Designing a nanobody against a bacterial FeS cluster biogenesis protein

The surface covered by our nanobody ran from the end of a helix, through an acidic loop, and onto neighbouring strands bearing several hydrophobic side chains. It belonged to a bacterial FeS cluster biogenesis domain-containing protein.

Here was the target: MNTLTDEYITLTAPAQTKIVELIGQVEEDIQGVRVYATPGGCSGVGFGMTFTDQIDETDSVLECEGFKVVIDSGALAHLQGVEIDYVDRGDGTSVFKFNNVTPVKDESACGGCASASTCG

And here was the starting nanobody: EVQLVESGGGTVQPGGSLRLSCEVSGTSGYNLAKGWDRQAPGKQRELVATIYGKGRTEYADSVKGRFAISRDKDKNTVYLEMNNLKPEDTAVYYCDVEEMSDLNGPRLRSWGQGTQVTVSS

Every structure and every effect on binding that follows came from computation, and none was measured in an experiment. Residues are numbered sequentially along each chain, not by an antibody scheme.

At the start, the nanobody's first two binding loops, CDR1 and CDR2, met the helix end and the acidic loop, where the binder's Lys34 and Arg71 formed salt bridges with the target's Glu27. The third, CDR3, lay against the strands. Each round began from the best design so far.

Round 1. We began with L32S in CDR1 and R107H in CDR3. Both old residues sat at the fringe, Leu32 brushing the target's Gln25 and Val26, and Arg107 its Leu22 and Gln25. Predicted affinity fell, and the pair was dropped. Ser32 grazed the same residues, while His107 made no lasting contact. Such small differences did not explain the loss.

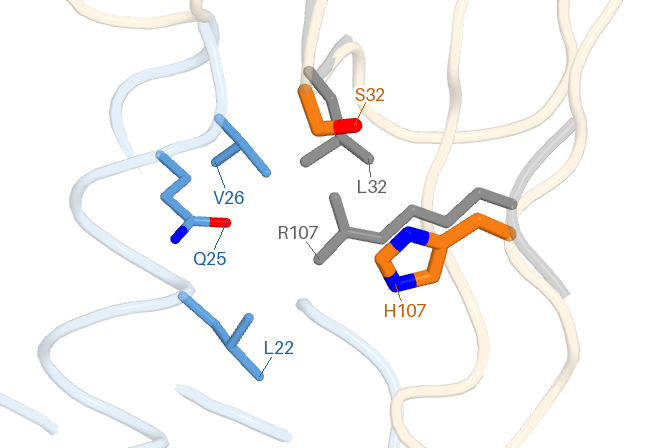
L32S and R107H near the target's Leu22, Gln25 and Val26, with old side chains gray, new ones orange and target residues blue. Each close-up shows one of several predicted models, with close polar atoms joined by dashes; the description keeps to bonds found in a majority of the models.

Round 2. Next came Y52N in CDR2 and L103Q in CDR3. Tyr52 only skimmed the target's Gln25, whereas Leu103 nestled among its Leu22, Met49, Thr50, Phe51 and Phe96 and shared a backbone hydrogen bond with Met49. Predicted affinity fell sharply, so the starting design stayed. The variant could not be placed reliably on the target. A polar amide in a greasy pocket was the likelier culprit, though the two mutations were not separated.

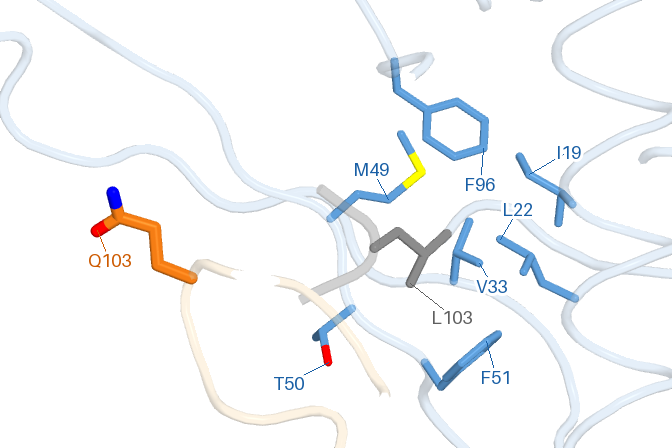
L103Q, laid onto the earlier design's pose, among the target's Leu22, Met49, Phe51 and Phe96.

Round 3. Here L103Q was paired with Y30I in CDR1. Leu103 filled the pocket just described, while Tyr30 rested against the target's Val26, Glu28, Ile30 and Phe51 and hydrogen-bonded to the Phe51 backbone. The pair was predicted to impair binding and was discarded. The nanobody adopted a different pose, with its own Ile30 in the pocket and Gln103 hydrogen-bonding to the target's Lys18 and Glu21. That swap suggested a pocket that preferred a hydrophobic occupant.

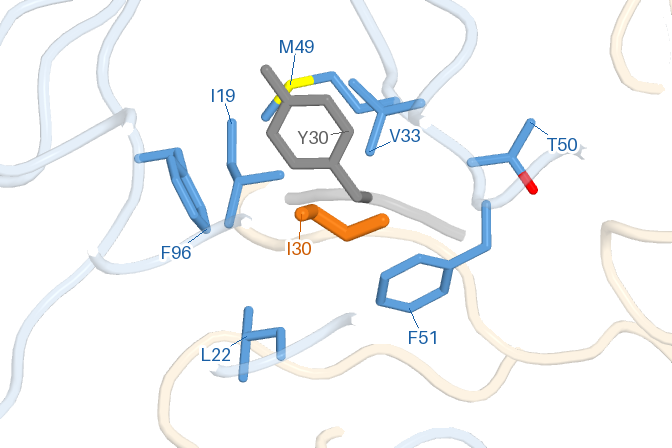
Y30I, with the old binder laid onto the new pose, among the target's Leu22, Met49, Phe51 and Phe96.

Round 4. Two CDR3 neighbours changed together, in D102M and L103R. Asp102 had hydrogen-bonded to the target's Tyr36 and the backbone of its Met49, beside the pocket holding the binder's Leu103. The result was a steep fall in predicted affinity, and neither mutation was kept. No dependable pose emerged. Burying arginine's charge would probably be costly, although the methionine may have contributed.

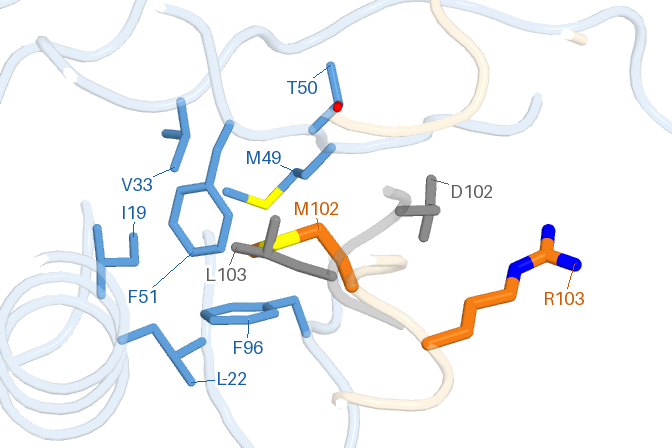
D102M and L103R with the target's Leu22, Met49, Thr50, Phe51 and Phe96.

Round 5. Y30F and D102T altered two hydrogen-bonding residues, Tyr30 having bonded to the target's Phe51, and Asp102 to its Tyr36 and Met49. Predicted affinity held about level, and the starting design remained. Phe30 kept the ring's packing without the bond, Thr102 made only glancing contact, and the binder's Arg71 lost the target's Glu27. Apparently those polar contacts added little net benefit, perhaps because water could replace them.

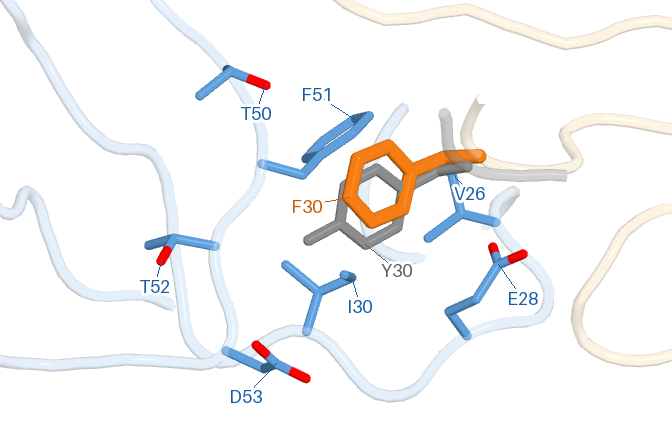
Y30F beside the target's Val26, Glu28, Ile30 and Phe51.

Round 6. M100R and D102H both lay in CDR3. Met100 had leaned on the target's Leu22 and Phe51, and Asp102 had bonded to its Tyr36 and Met49. Predicted affinity rose, making this the best design so far. Arg100 retained contact with Phe51, while His102 kept the Tyr36 bond and also pressed against Tyr36 and Thr50. Nearby, the binder's Ser101 traded a hydrogen bond to Thr50 for a backbone pairing with Phe51, its Tyr30 stopped bonding to Phe51, and its Leu103 reached the target's Val33. The loop may have seated more snugly, but neither mutation could be credited alone.

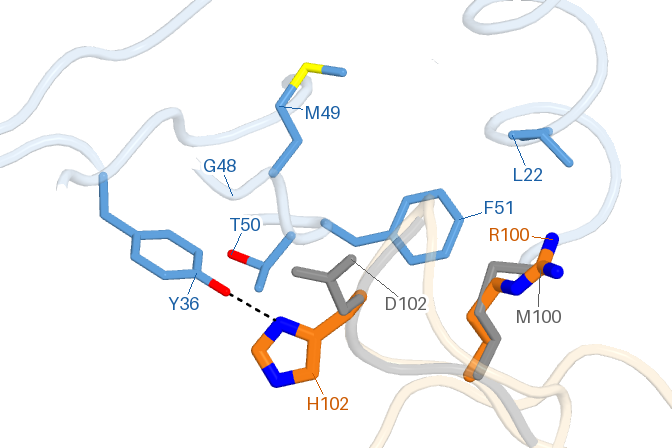
D102H and M100R with the target's Leu22, Tyr36, Thr50 and Phe51.

Round 7. N31M replaced a CDR1 asparagine that lay against the target's Glu27 and used its backbone to hydrogen-bond with Glu27 and Glu28. Predicted binding was essentially unchanged, so Asn31 stayed. Met31 preserved those contacts, and the binder's Lys54 gained a salt bridge to the target's Asp29. Bonds made by the backbone presumably did not need asparagine.

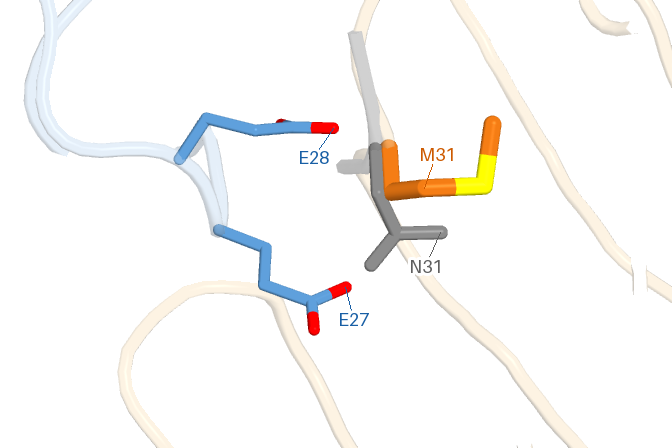
N31M beside the target's Glu27 and Glu28.

Round 8. Y30F was now tried alone. By this stage Tyr30 hydrogen-bonded to the target's Asp53 while still lying across its Val26, Glu28, Ile30 and Phe51. Predicted affinity scarcely moved, and tyrosine was retained. Phe30 kept the packing and lost the bond, which suggested that the body of the side chain mattered more than its hydroxyl.

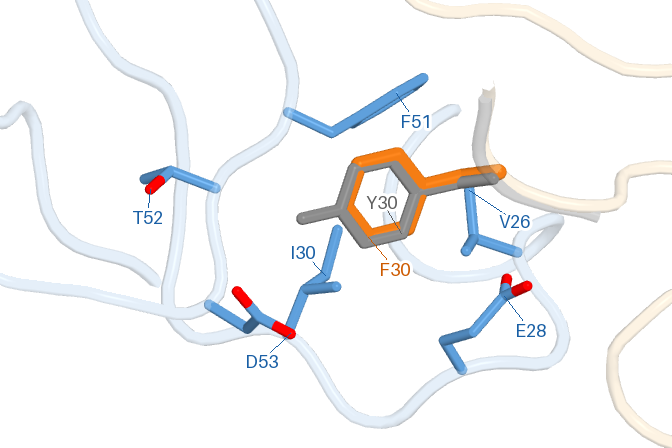
Y30F with the target's Val26, Glu28, Ile30, Phe51 and Asp53.

Round 9. Y30T put a small, branched residue in place of that same tyrosine, which spanned the acidic loop and the target's Phe51. This was predicted to impair binding severely and was rejected. Thr30 reached only the target's Val26 and Phe51. In CDR3, Ser101 lost its backbone pairing and His102 its packing against the target's Tyr36. Threonine was probably too short to fill the space.

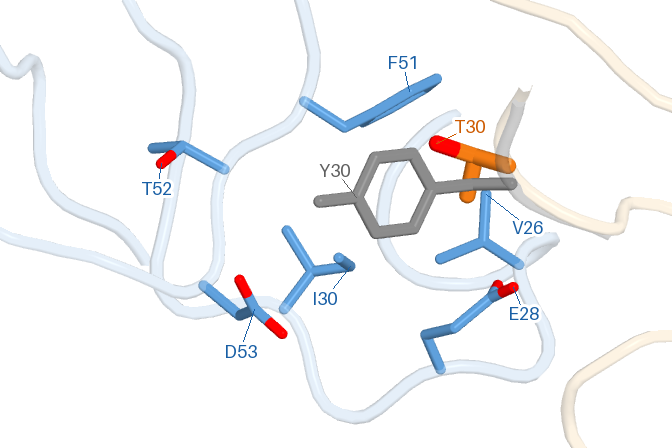
Y30T near the target's Val26, Glu28, Ile30 and Phe51.

Round 10. A33S in CDR1 came with H102E. The binder's Ala33 had no stable contact, while His102 touched the target's Tyr36 and Thr50 and hydrogen-bonded to Tyr36. Together they were predicted to improve binding, and both were carried forward. Glu102 made the same contacts as histidine, and Ser33 stayed clear of the target, so the contacts left the gain unexplained.

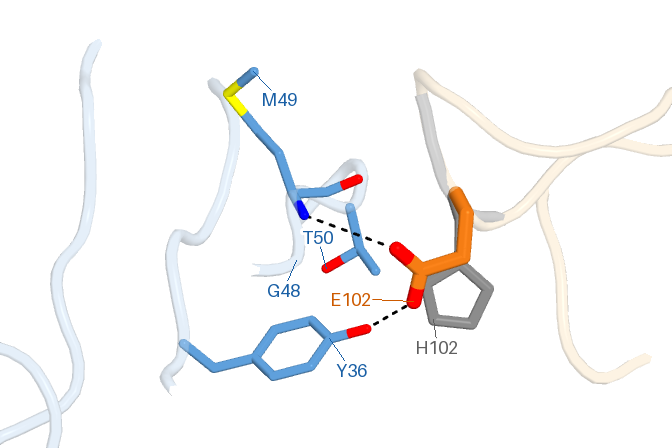
H102E beside the target's Tyr36, Met49 and Thr50.

Round 11. N104Y changed a CDR3 asparagine that sat against the target's Val95 and Phe96 and hydrogen-bonded to the Phe96 backbone. Predicted affinity fell a long way, and Asn104 was kept. Tyr104 held only the packing against Phe96. The binder's Arg100 and Ser101 also lost their contacts with the target's Phe51, and Glu102 its bond to the target's Tyr36. The compact amide had probably pinned the loop in a way the bulky ring could not.

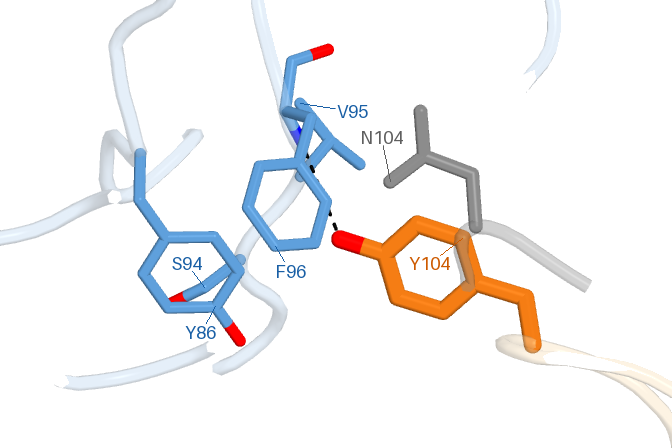
N104Y with the target's Tyr86, Ser94, Val95 and Phe96.

Round 12. G53Y in CDR2 and L103F introduced two aromatic rings. Gly53 had lightly touched the target's Gln25, Val26 and Glu27, and Leu103 occupied the hydrophobic pocket. A large fall in predicted affinity ruled the pair out. With no trustworthy pose, the cause remained uncertain. Phenylalanine may have been the wrong shape for the pocket, or tyrosine may have crowded CDR2.

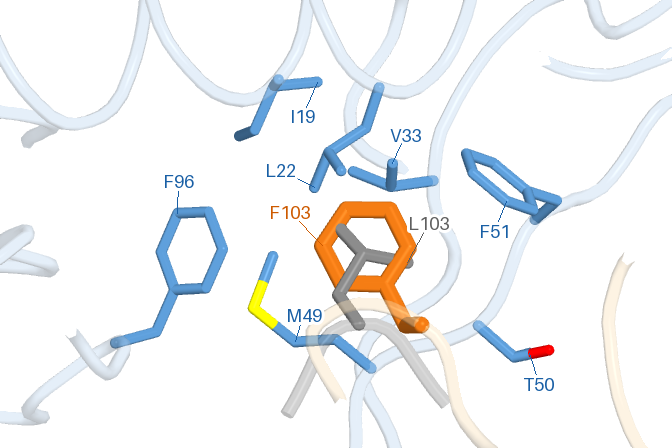
L103F among the target's Leu22, Val33, Met49, Phe51 and Phe96.

Round 13. Y30I returned, with S101Q in CDR3. Tyr30 stretched from the target's acidic loop to its Asp53, and Ser101 paired backbones with its Phe51. The combination was predicted to impair binding greatly and was set aside. The new isoleucine missed the target's Ile30 and Asp53, Gln101 merely brushed the strand, and the binder's Leu32 lost its packing against the target's Gln25. Either shorter reach or the broken backbone pairing could have been responsible.

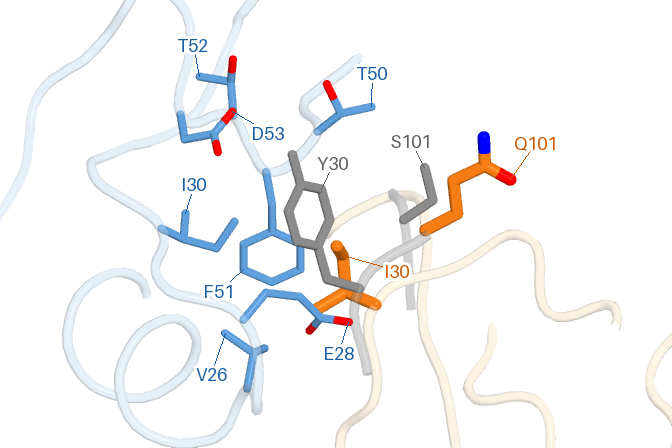
Y30I and S101Q with the target's Val26, Glu28, Thr50 and Phe51.

Round 14. N31D and S101Y replaced residues that bonded through their backbones, Asn31 to the target's Glu27 and Glu28, and Ser101 to its Phe51. Predicted affinity fell heavily, and both were dropped. Asp31 kept its bonds but brought a negative charge close to both glutamates, while Tyr101 lay against the target's Thr50 without the Phe51 bond. Charge repulsion and a displaced CDR3 were both plausible causes.

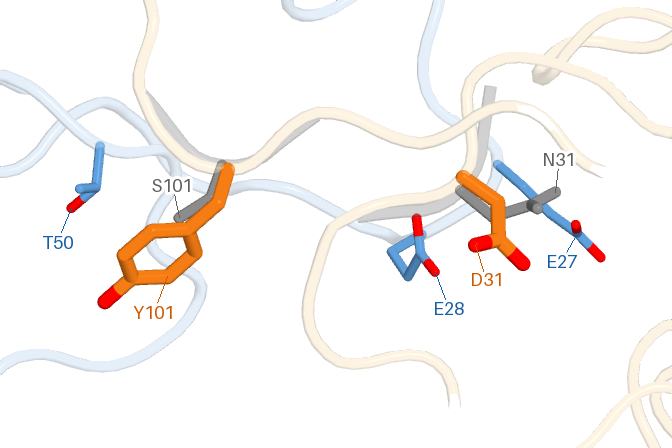
N31D and S101Y near the target's Glu27, Glu28 and Thr50.

Round 15. Y30R was combined with L108V in CDR3. Tyr30 covered the target's Val26, Glu28, Ile30 and Phe51 and bonded to its Asp53, whereas Leu108 had no persistent contact. Predicted affinity rose, and the pair joined the best design so far. Arg30 preserved the packing and formed a salt bridge with Asp53, although the binder's Ser101 lost its backbone pairing. Val108 remained off the interface. Arginine's long stem and charged tip offered the likelier explanation, but it was not tested alone.

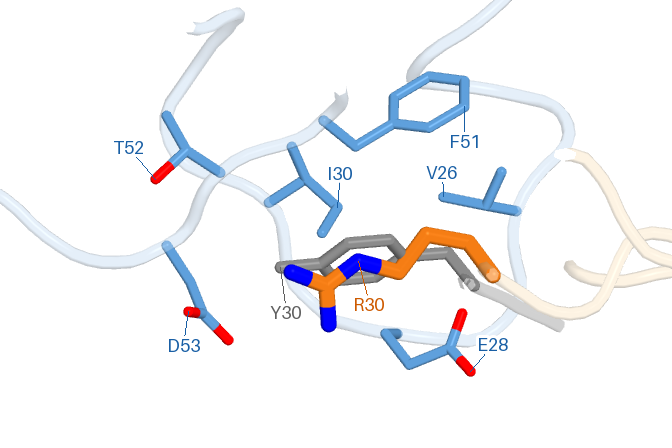
Y30R with the target's Val26, Glu28, Ile30, Phe51 and Asp53.

Round 16. K54T replaced a CDR2 lysine that rested on the target's Gly24 and hydrogen-bonded to the backbones of its Val26 and Glu28. The mutation was predicted to improve binding and was kept. Thr54 only grazed Gly24 and Gln25. In the binder's framework, Lys73 gained a hydrogen bond to the target's Glu27 backbone, while Arg71 lost its salt bridge there. These contacts did not readily account for the improvement.

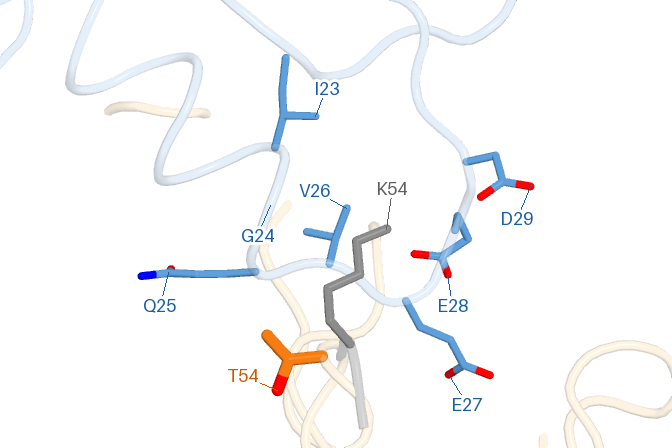
K54T beside the target's Gly24, Gln25, Val26 and Glu28.

The best design overall therefore carried Y30R, A33S, K54T, M100R, D102E and L108V. Its predicted affinity was far above the starting design's, and its interface was modelled with confidence.

This was its sequence: EVQLVESGGGTVQPGGSLRLSCEVSGTSGRNLSKGWDRQAPGKQRELVATIYGTGRTEYADSVKGRFAISRDKDKNTVYLEMNNLKPEDTAVYYCDVEERSELNGPRVRSWGQGTQVTVSS

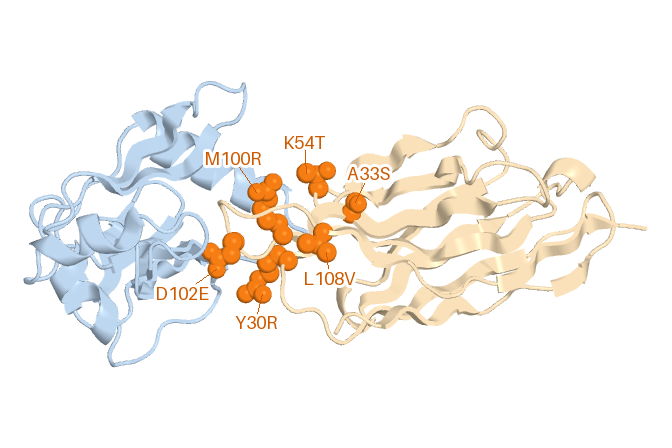
The final complex, with the target pale blue, the binder pale orange and side chains that differ from the start as orange spheres.

So what did this target want from a binder? The predictions favored leucine at binder position 103, in the pocket lined by the target's Leu22, Val33, Met49, Phe51 and Phe96, and a compact asparagine at 104, bonded to the Phe96 backbone. At 30 they favored a long or aromatic side chain, with arginine also pairing with the target's Asp53. At 102, histidine and glutamate both lay against the target's Tyr36 and Thr50, though each arrived with a second mutation. Position 31 worked largely through its backbone, and the binder's Lys34, Arg71 and Lys73 gathered around the target's Glu27. Yet positive charge near that loop was not always preferred, since threonine outdid lysine at 54.

The clearest things to avoid were a short side chain at 30 and a bulky ring at 104. From paired mutations, and so less firmly, the predictions also disfavored polar, charged or aromatic replacements at 103, larger residues at 101, and a negative charge at 31.